# Mutating a nanobody against a MADF domain-containing protein

The target was a MADF domain-containing protein from Macrosiphini, possibly just one domain of it: MATSKSKYSLNEENVLKLITLYRHHEVLWNVKLSQYKNKDARNQAYKTISEEMNEPNFGPSDVPIKIKNLRTGYHQEKRKVEDSKKSASGANDVYKPKVFWFEALDIFLHPVVESRKTHSNLVIF

The starting nanobody, numbered sequentially along its chain: EVQLQASGGGFVQPGGSLRLSCAASGAIFRIYATGWFRQAPGKEREFVSAIIGGSRPTHYYADSVKGRFTISRDNSKNTVYLQMNSLRAEDTATYYCAWDIGPRSGEWAGYWGQGTQVTVSS

Predicted complex (target, then binder):
């Protein structure tokens, strides 16, 4: 697994905050948006996220690095889950990620989850 | 599942204060933005305030309430508070708390429990 290094290390609470902000910027993860490949829209999202993180020395250039690391880790954990389904003899044998951030990313990066609706009435299952 | 219970509403005179509470049941309090919306009769539900945790929490306020309302959270009680000062008649509404609130009002709300009524009148 390739993990990009950043000078700034985030504690658990700030990692969860970053994931929350990332989720609210669909241009960075929703491949169905017309603006998904728009470099200016993505760069503006990074800038906004860095400002809203409210952390000294955490700037716009740190955001894409940290997001890439989170996505890489998420896909590794998700692959373990999916691979374990092929070898499992029952539901209780399926791999369950233990890392604290997996659920927060899985809410919106799960392959079967539709594109996020932008309306406030969405219900979390 | 997540259940949200807003409380603390009531009747108050203009210039008065109220403190609303939003208690969440369930395990996911720390991984969502939490906040407040309000709806007056005949009007659309509007964003009031939101909070995202972290070492230095980030607070969001609608322009109409900045300087008068303060949002805070107590992670040990899974509770978010809205301190409302200098209340005005236009603050009269049913106040709802919600999870998964986008900082740009409304887009990411997960679940809306029953609201609590705030009435500001002479």
């Amino acid at each position: 697994m390739a993990t990009s290094k950043s000078k700034y290390s985030l504690n658990e609470e700030n990692v969860l905050k970053l994931i929350t902000l990332y989720r609210h910027h669909e241009v960075l993860w929703n491949v169905k948006l017309s603006q998904y490949k728009n470099k200016d829209a993505r760069n503006q999202a990074y800038k906004t996220i860095s400002e809203e993180m409210n952390e000294p020395n955490f700037g716009p250039s740190d955001v894409p690095i940290k997001i890439k690391n989170l996505r890489t880790g998420y896909h590794q954990e998700k692959r373990k889950v999916e691979d374990s389904k092929k070898s499992a003899s029952g539901a209780n044998d399926v791999y369950k990620p233990k890392v604290f951030w997996f659920e927060a990313l899985d809410i919106f990066l799960h392959p079967v989850v539709e594109s996020r609706k932008t309306h406030s009435n969405l219900v979390i299952f | 599942e997540v259940q949200l219970q807003a409380s603390g509403g009531g009747f108050v005179q203009p210039g008065g204060s109220l403190r609303l509470s939003c208690a969440a049941s369930g395990a996911i309090f720390r991984i969502y933005a939490t906040g407040w919306f309000r709806q007056a009769p005949g009007k659309e539900r509007e964003f009031v305030s939101a909070i995202i945790g972290g070492s230095r929490p980030t607070h969001y306020y609608a322009d109409s309430v900045k300087g008068r309302f303060t949002i805070s959270r107590d992670n040990s009680k899974n509770t978010v508070y809205l301190q409302m000062n200098s209340l005005r008649a236009e603050d009269t509404a049913t106040y709802y708390c919600a999870w998964d609130i986008g900082p740009r009002s409304g887009e990411w709300a997960g679940y809306w429990g029953q609201g609590t009524q705030v009435t500001v009148s002479s």

All structures and binding outcomes here were predicted computationally, not measured.

## 1. G54A

In the binder's CDR2, G54 lightly brushed the target's E13, N14 and K17. Taken on its own, G54A appeared to strongly disfavor predicted binding. The model found no reliable placement for this candidate. Even a methyl group may have crowded the target helix, or the loop may have needed glycine's backbone freedom.

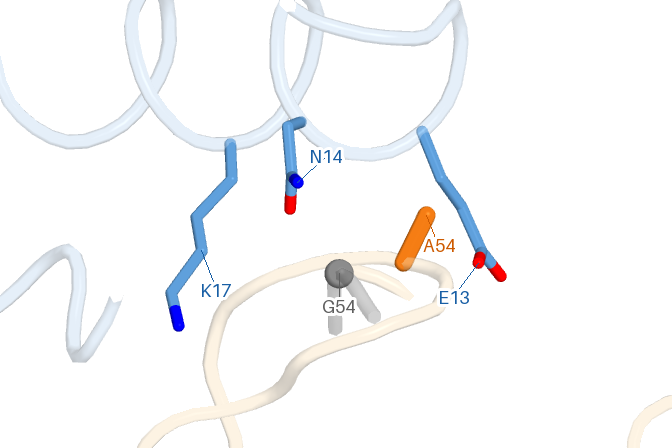
G54A overlaid on the earlier pose near target E13, N14 and K17, with the old side chain gray, the new one orange and target residues blue. These views use one predicted model apiece and draw its polar contacts as dashes; the text goes by what most predictions agree on, which may be fewer bonds.

## 2. S55D

Next along CDR2, S55 hydrogen-bonded to the target's N11 and N14. Per the model, S55D probably lowered affinity sharply, and no convincing pose emerged. Aspartate cannot donate a hydrogen bond as serine's hydroxyl does, and it would bring negative charge toward an already acidic part of the target.

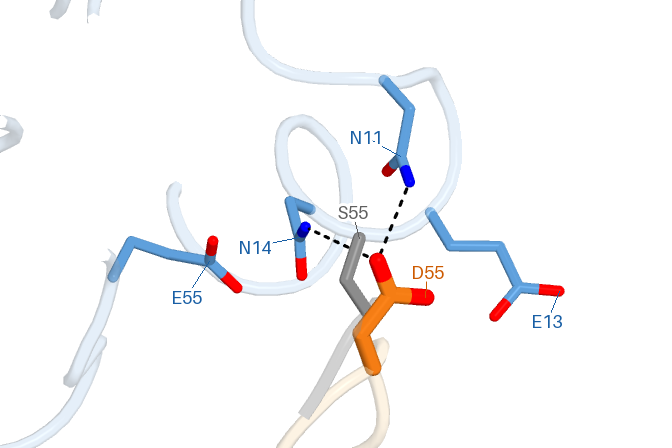
S55D with target N11, E13, N14 and E55.

## 3. D100L

The binder's D100, in CDR3, formed a salt bridge with target R23. With D100L, predicted affinity worsened greatly. The candidate could not be placed with any certainty, plausibly because leucine left the arginine without its charged partner.

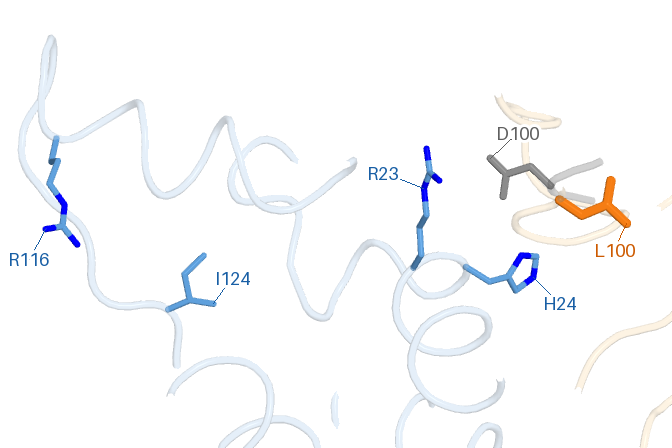
D100L with target R23, H24, R116 and I124.

## 4. R56E

R56 in CDR2 paired with the target's E55, rested against P56 and hydrogen-bonded to K17 through its backbone. The modelled interaction suffered badly with R56E, leaving no trustworthy pose. Reversing the charge likely turned attraction to E55 into repulsion.

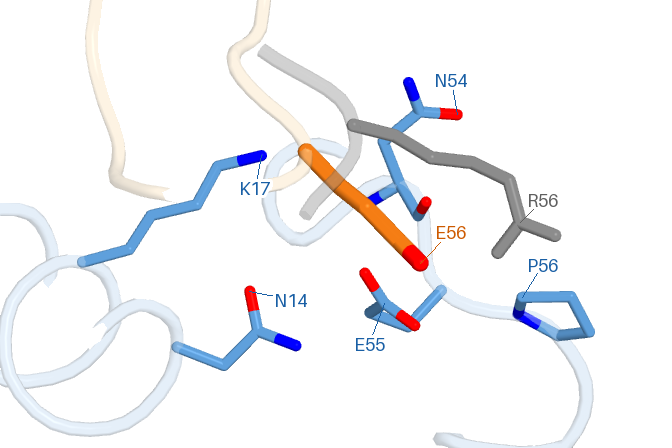
R56E overlaid on the earlier pose, with target N14, K17, N54, E55 and P56.

## 5. W108Y

The indole of W108, in CDR3, lay against target R23. With W108Y, predicted binding was about the same as for the best design so far, still the starting sequence, which was kept.

Tyrosine preserved that contact and added a hydrogen bond to R23. The pose shifted, bringing binder A50 against target F125, while binder G53 lost its backbone hydrogen bond to K17. Either aromatic ring seemed able to support the arginine.

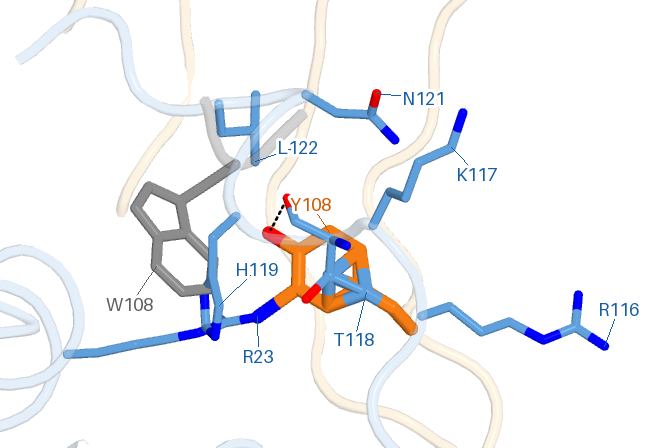
W108Y with the old binder overlaid on the new pose, showing target R23 and residues from R116 to L122.

## 6. G102N

G102 in CDR3 only grazed the target's H24. By itself, G102N appeared to favor binding in the model, and this candidate became the best design so far.

The asparagine settled against H24 and hydrogen-bonded to its backbone. Binder R104 also came to rest on H25, though G53's backbone bond to K17 disappeared. The amide probably helped by reaching a polar partner that glycine had left unused.

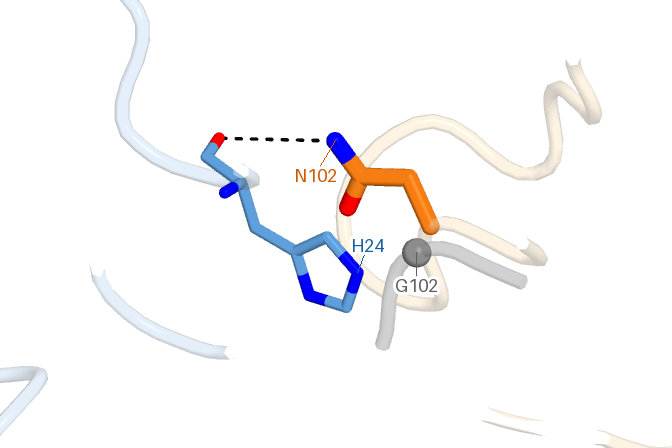
G102N beside target H24.

## 7. Y32T

In the G102N design, CDR1's Y32 leaned on target R23 and I107. According to the model, Y32T probably did little to affinity, and it was not adopted.

Threonine only skimmed T20, R23 and I107, while binder N75 gained a hydrogen bond to E13. Either the ring contributed little, or the new bond offset its loss.

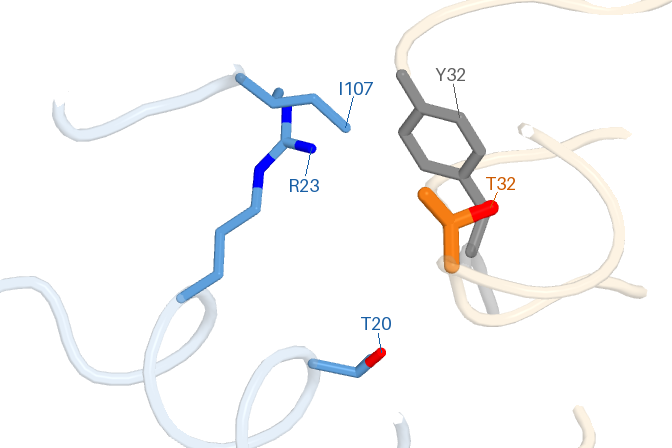
Y32T with target T20, R23 and I107.

## 8. T34M

T34, also in CDR1, had no lasting contact with the target. Predicted affinity improved with T34M, and the mutation was carried forward alongside G102N.

Methionine made no lasting contact either, so the interface did not explain the gain. Better packing within the nanobody was one possibility.

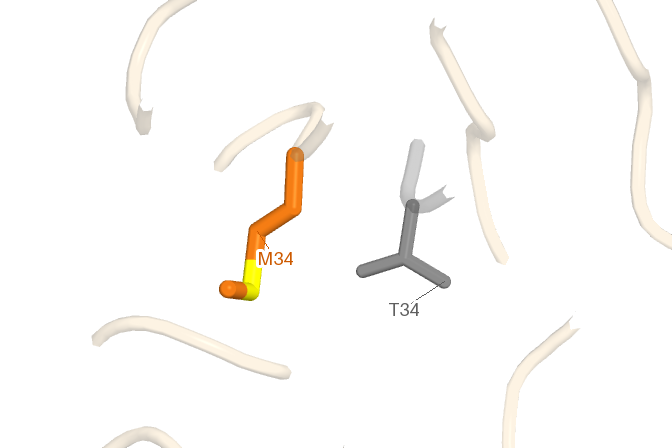
T34M, with no target residue close enough to be drawn.

## 9. G53A

The binder's G53, in CDR2, now sat just within reach of target K17. The predicted interaction suffered with G53A, so glycine stayed.

Alanine touched K17 just as faintly, and binder I31 gained contact with E103. Neither accounted for the decline, which may have come from restricting the loop's backbone.

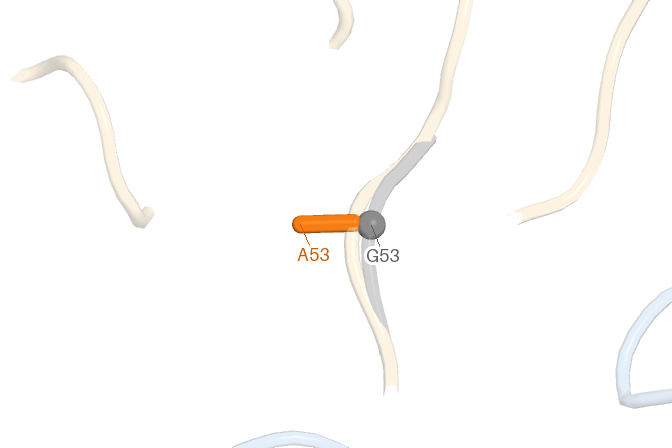
G53A, with no target residue near enough to show.

## 10. G54E

This candidate put glutamate at binder G54, which still brushed target E13, N14 and K17. Relative to the best design so far, computed binding deteriorated severely, and no dependable pose was found. Charge repulsion from E13 may have contributed, but the earlier alanine result suggested that simply having a side chain here was costly.

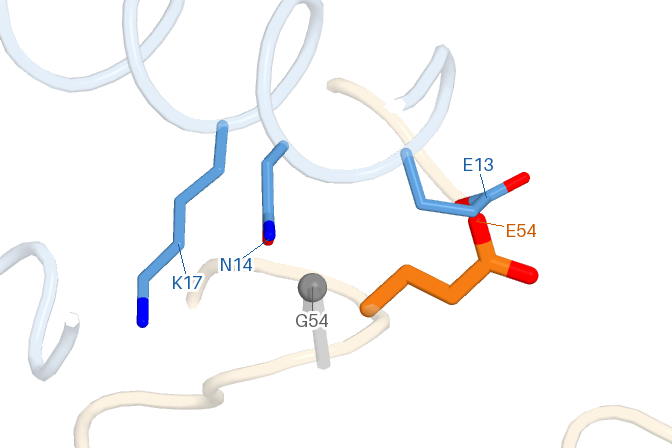
G54E overlaid on the earlier pose, with target E13, N14 and K17.

## 11. G54A

Alanine was tried again at G54, beside the same target residues, this time in the T34M/G102N design. G54A appeared to disfavor predicted binding here too, though by a smaller margin.

The candidate took a shifted pose, with A54 only grazing E13. In CDR1, F29 moved against target E103, A104 and I107, while I31 lost its backbone bond to T20 and its contact with A104, and Y32 left I107. Making room for the methyl group apparently disturbed the neighboring loop's fit.

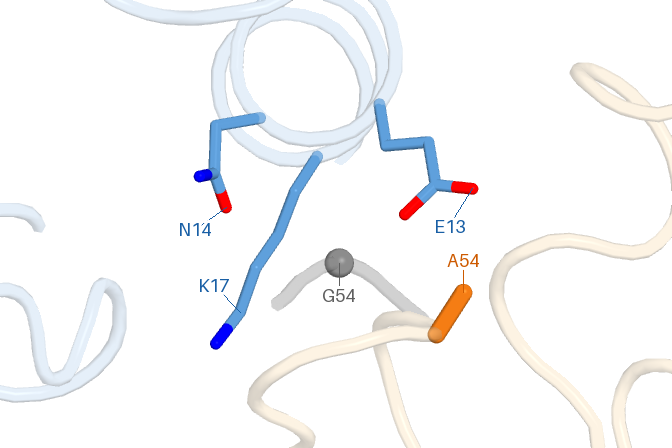
G54A with target E13, N14 and K17.

## 12. R30K

CDR1's R30 formed salt bridges with target E12 and E13 and lay along L16. Per the model, R30K probably left affinity about where it was, and arginine was retained.

Lysine lost the salt bridges and made only slight contact with L16, while binder I31 picked up E103. Those ion pairs may have been worth little, as is common at solvent-exposed edges.

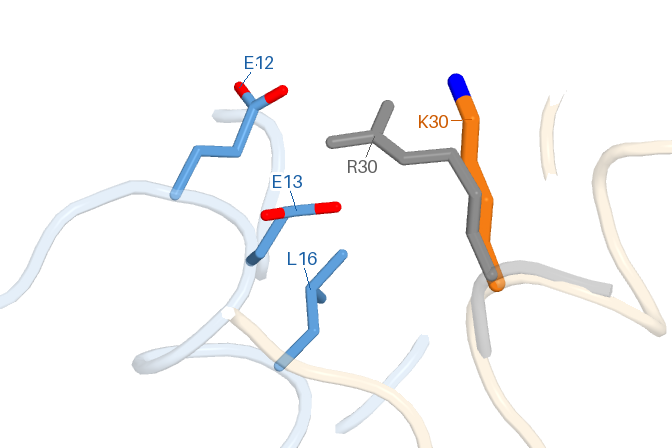
R30K with target E12, E13 and L16.

## 13. G110D

G110, toward the end of CDR3, made no persistent contact with the target. With G110D, computed affinity improved, making T34M/G102N/G110D the best design so far.

The aspartate also stayed off the target, but binder D100 gained a hydrogen bond to H24, and I31 gained contact with E103. The benefit was probably indirect, perhaps through steadying CDR3.

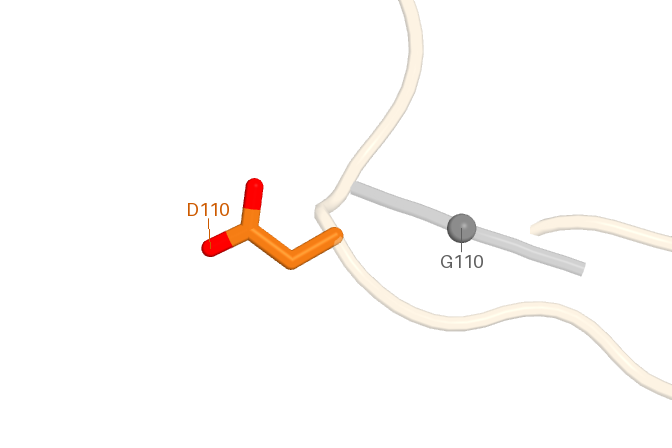
G110D with the old binder overlaid on the new pose and no target residue close enough to be drawn.

## 14. G54Y

Tyrosine next replaced binder G54, still in light contact with target E13, N14 and K17. The modelled interaction suffered heavily with G54Y, which was dropped.

The ring lay against E13, and the pose shifted. Binder R56 gained a salt bridge to E55 and a hydrogen bond to the backbone of N54. However, S55 lost its bond to N11, and I31 lost both its backbone bond to R23 and its contact with E103. As with alanine and glutamate, a side chain here seemed to spoil CDR2's close fit.

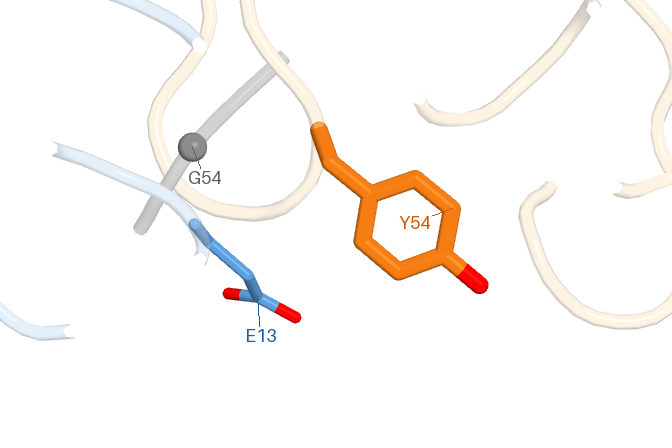
G54Y beside target E13, with the old binder overlaid on the new pose.

## 15. T58Y

T58 in CDR2 hydrogen-bonded to target K17 and to the backbone of E52, and also nestled against E52. Compared with the best design so far, predicted binding deteriorated sharply with T58Y, and threonine stayed.

Tyrosine lay across E51 and E52 without those hydrogen bonds. Binder R56 gained contact with E55, but I31 lost its hold on R23, E103 and A104. The long side chain probably placed its hydroxyl beyond the partners that threonine reached.

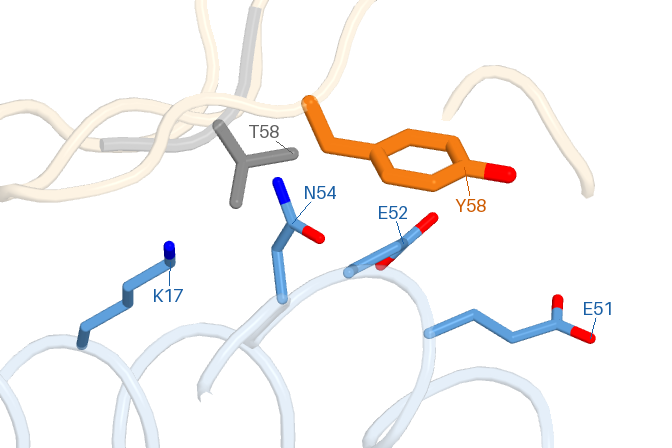
T58Y with target K17, E51, E52 and N54.

## 16. I31V

I31 in CDR1 hydrogen-bonded through its backbone to target T20 and R23, and its side chain fitted against E103 and A104. Taken alone, I31V appeared to strongly disfavor predicted binding and was not kept.

Valine held on to T20 and A104 but lost R23 and E103. Being one carbon shorter, it likely filled the space between the target's helices less well.

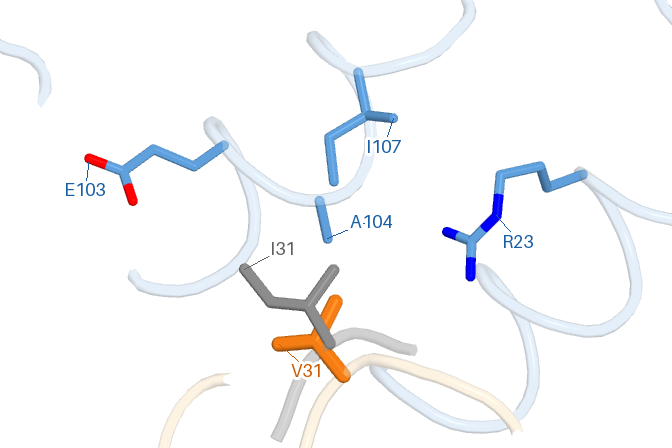
I31V with target R23, E103, A104 and I107.

## What this target wants from a binder

The best design overall carried T34M/G102N/G110D. It was predicted to bind far better than the start, with a confidently modelled interface.

Its sequence: EVQLQASGGGFVQPGGSLRLSCAASGAIFRIYAMGWFRQAPGKEREFVSAIIGGSRPTHYYADSVKGRFTISRDNSKNTVYLQMNSLRAEDTATYYCAWDINPRSGEWADYWGQGTQVTVSS

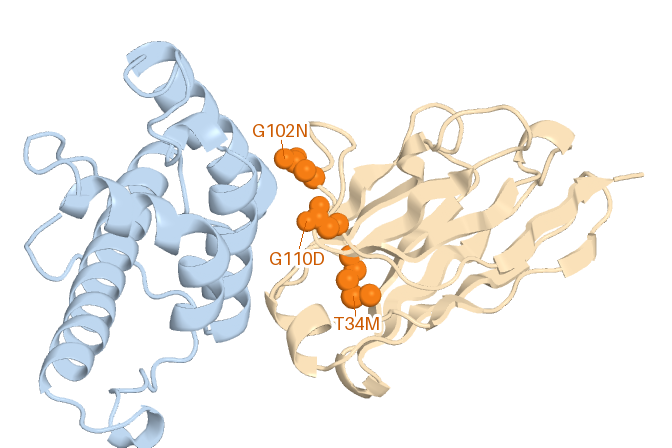
The final complex, with the target pale blue, the binder pale orange and side chains that differ from the start as orange spheres.

The predictions favor a binder whose CDR loops all meet the target helix running from E12 to H24. In CDR1, they favor isoleucine at 31, reaching across to target E103 and A104. In CDR2, they favor glycines at 53 and 54, with short hydroxyl side chains at 55 (for target N11 and N14) and 58 (for K17 and E52). Arginine was preferred to glutamate at 56, near target E55, although the final pose lacked that salt bridge. Binder I52 and Y60 also contacted the target but were never varied.

In CDR3, the predictions favor aspartate at 100 for target R23 and asparagine at 102 for H24. Binder M34 and D110 helped without steady contacts of their own, while positions 30, 32 and 108 each tolerated the one substitution tried.

The predictions argue against adding side chains at binder 53 or 54, placing acids at 55 or 56, putting a bulky ring at 58, shortening I31 or removing the charge from D100.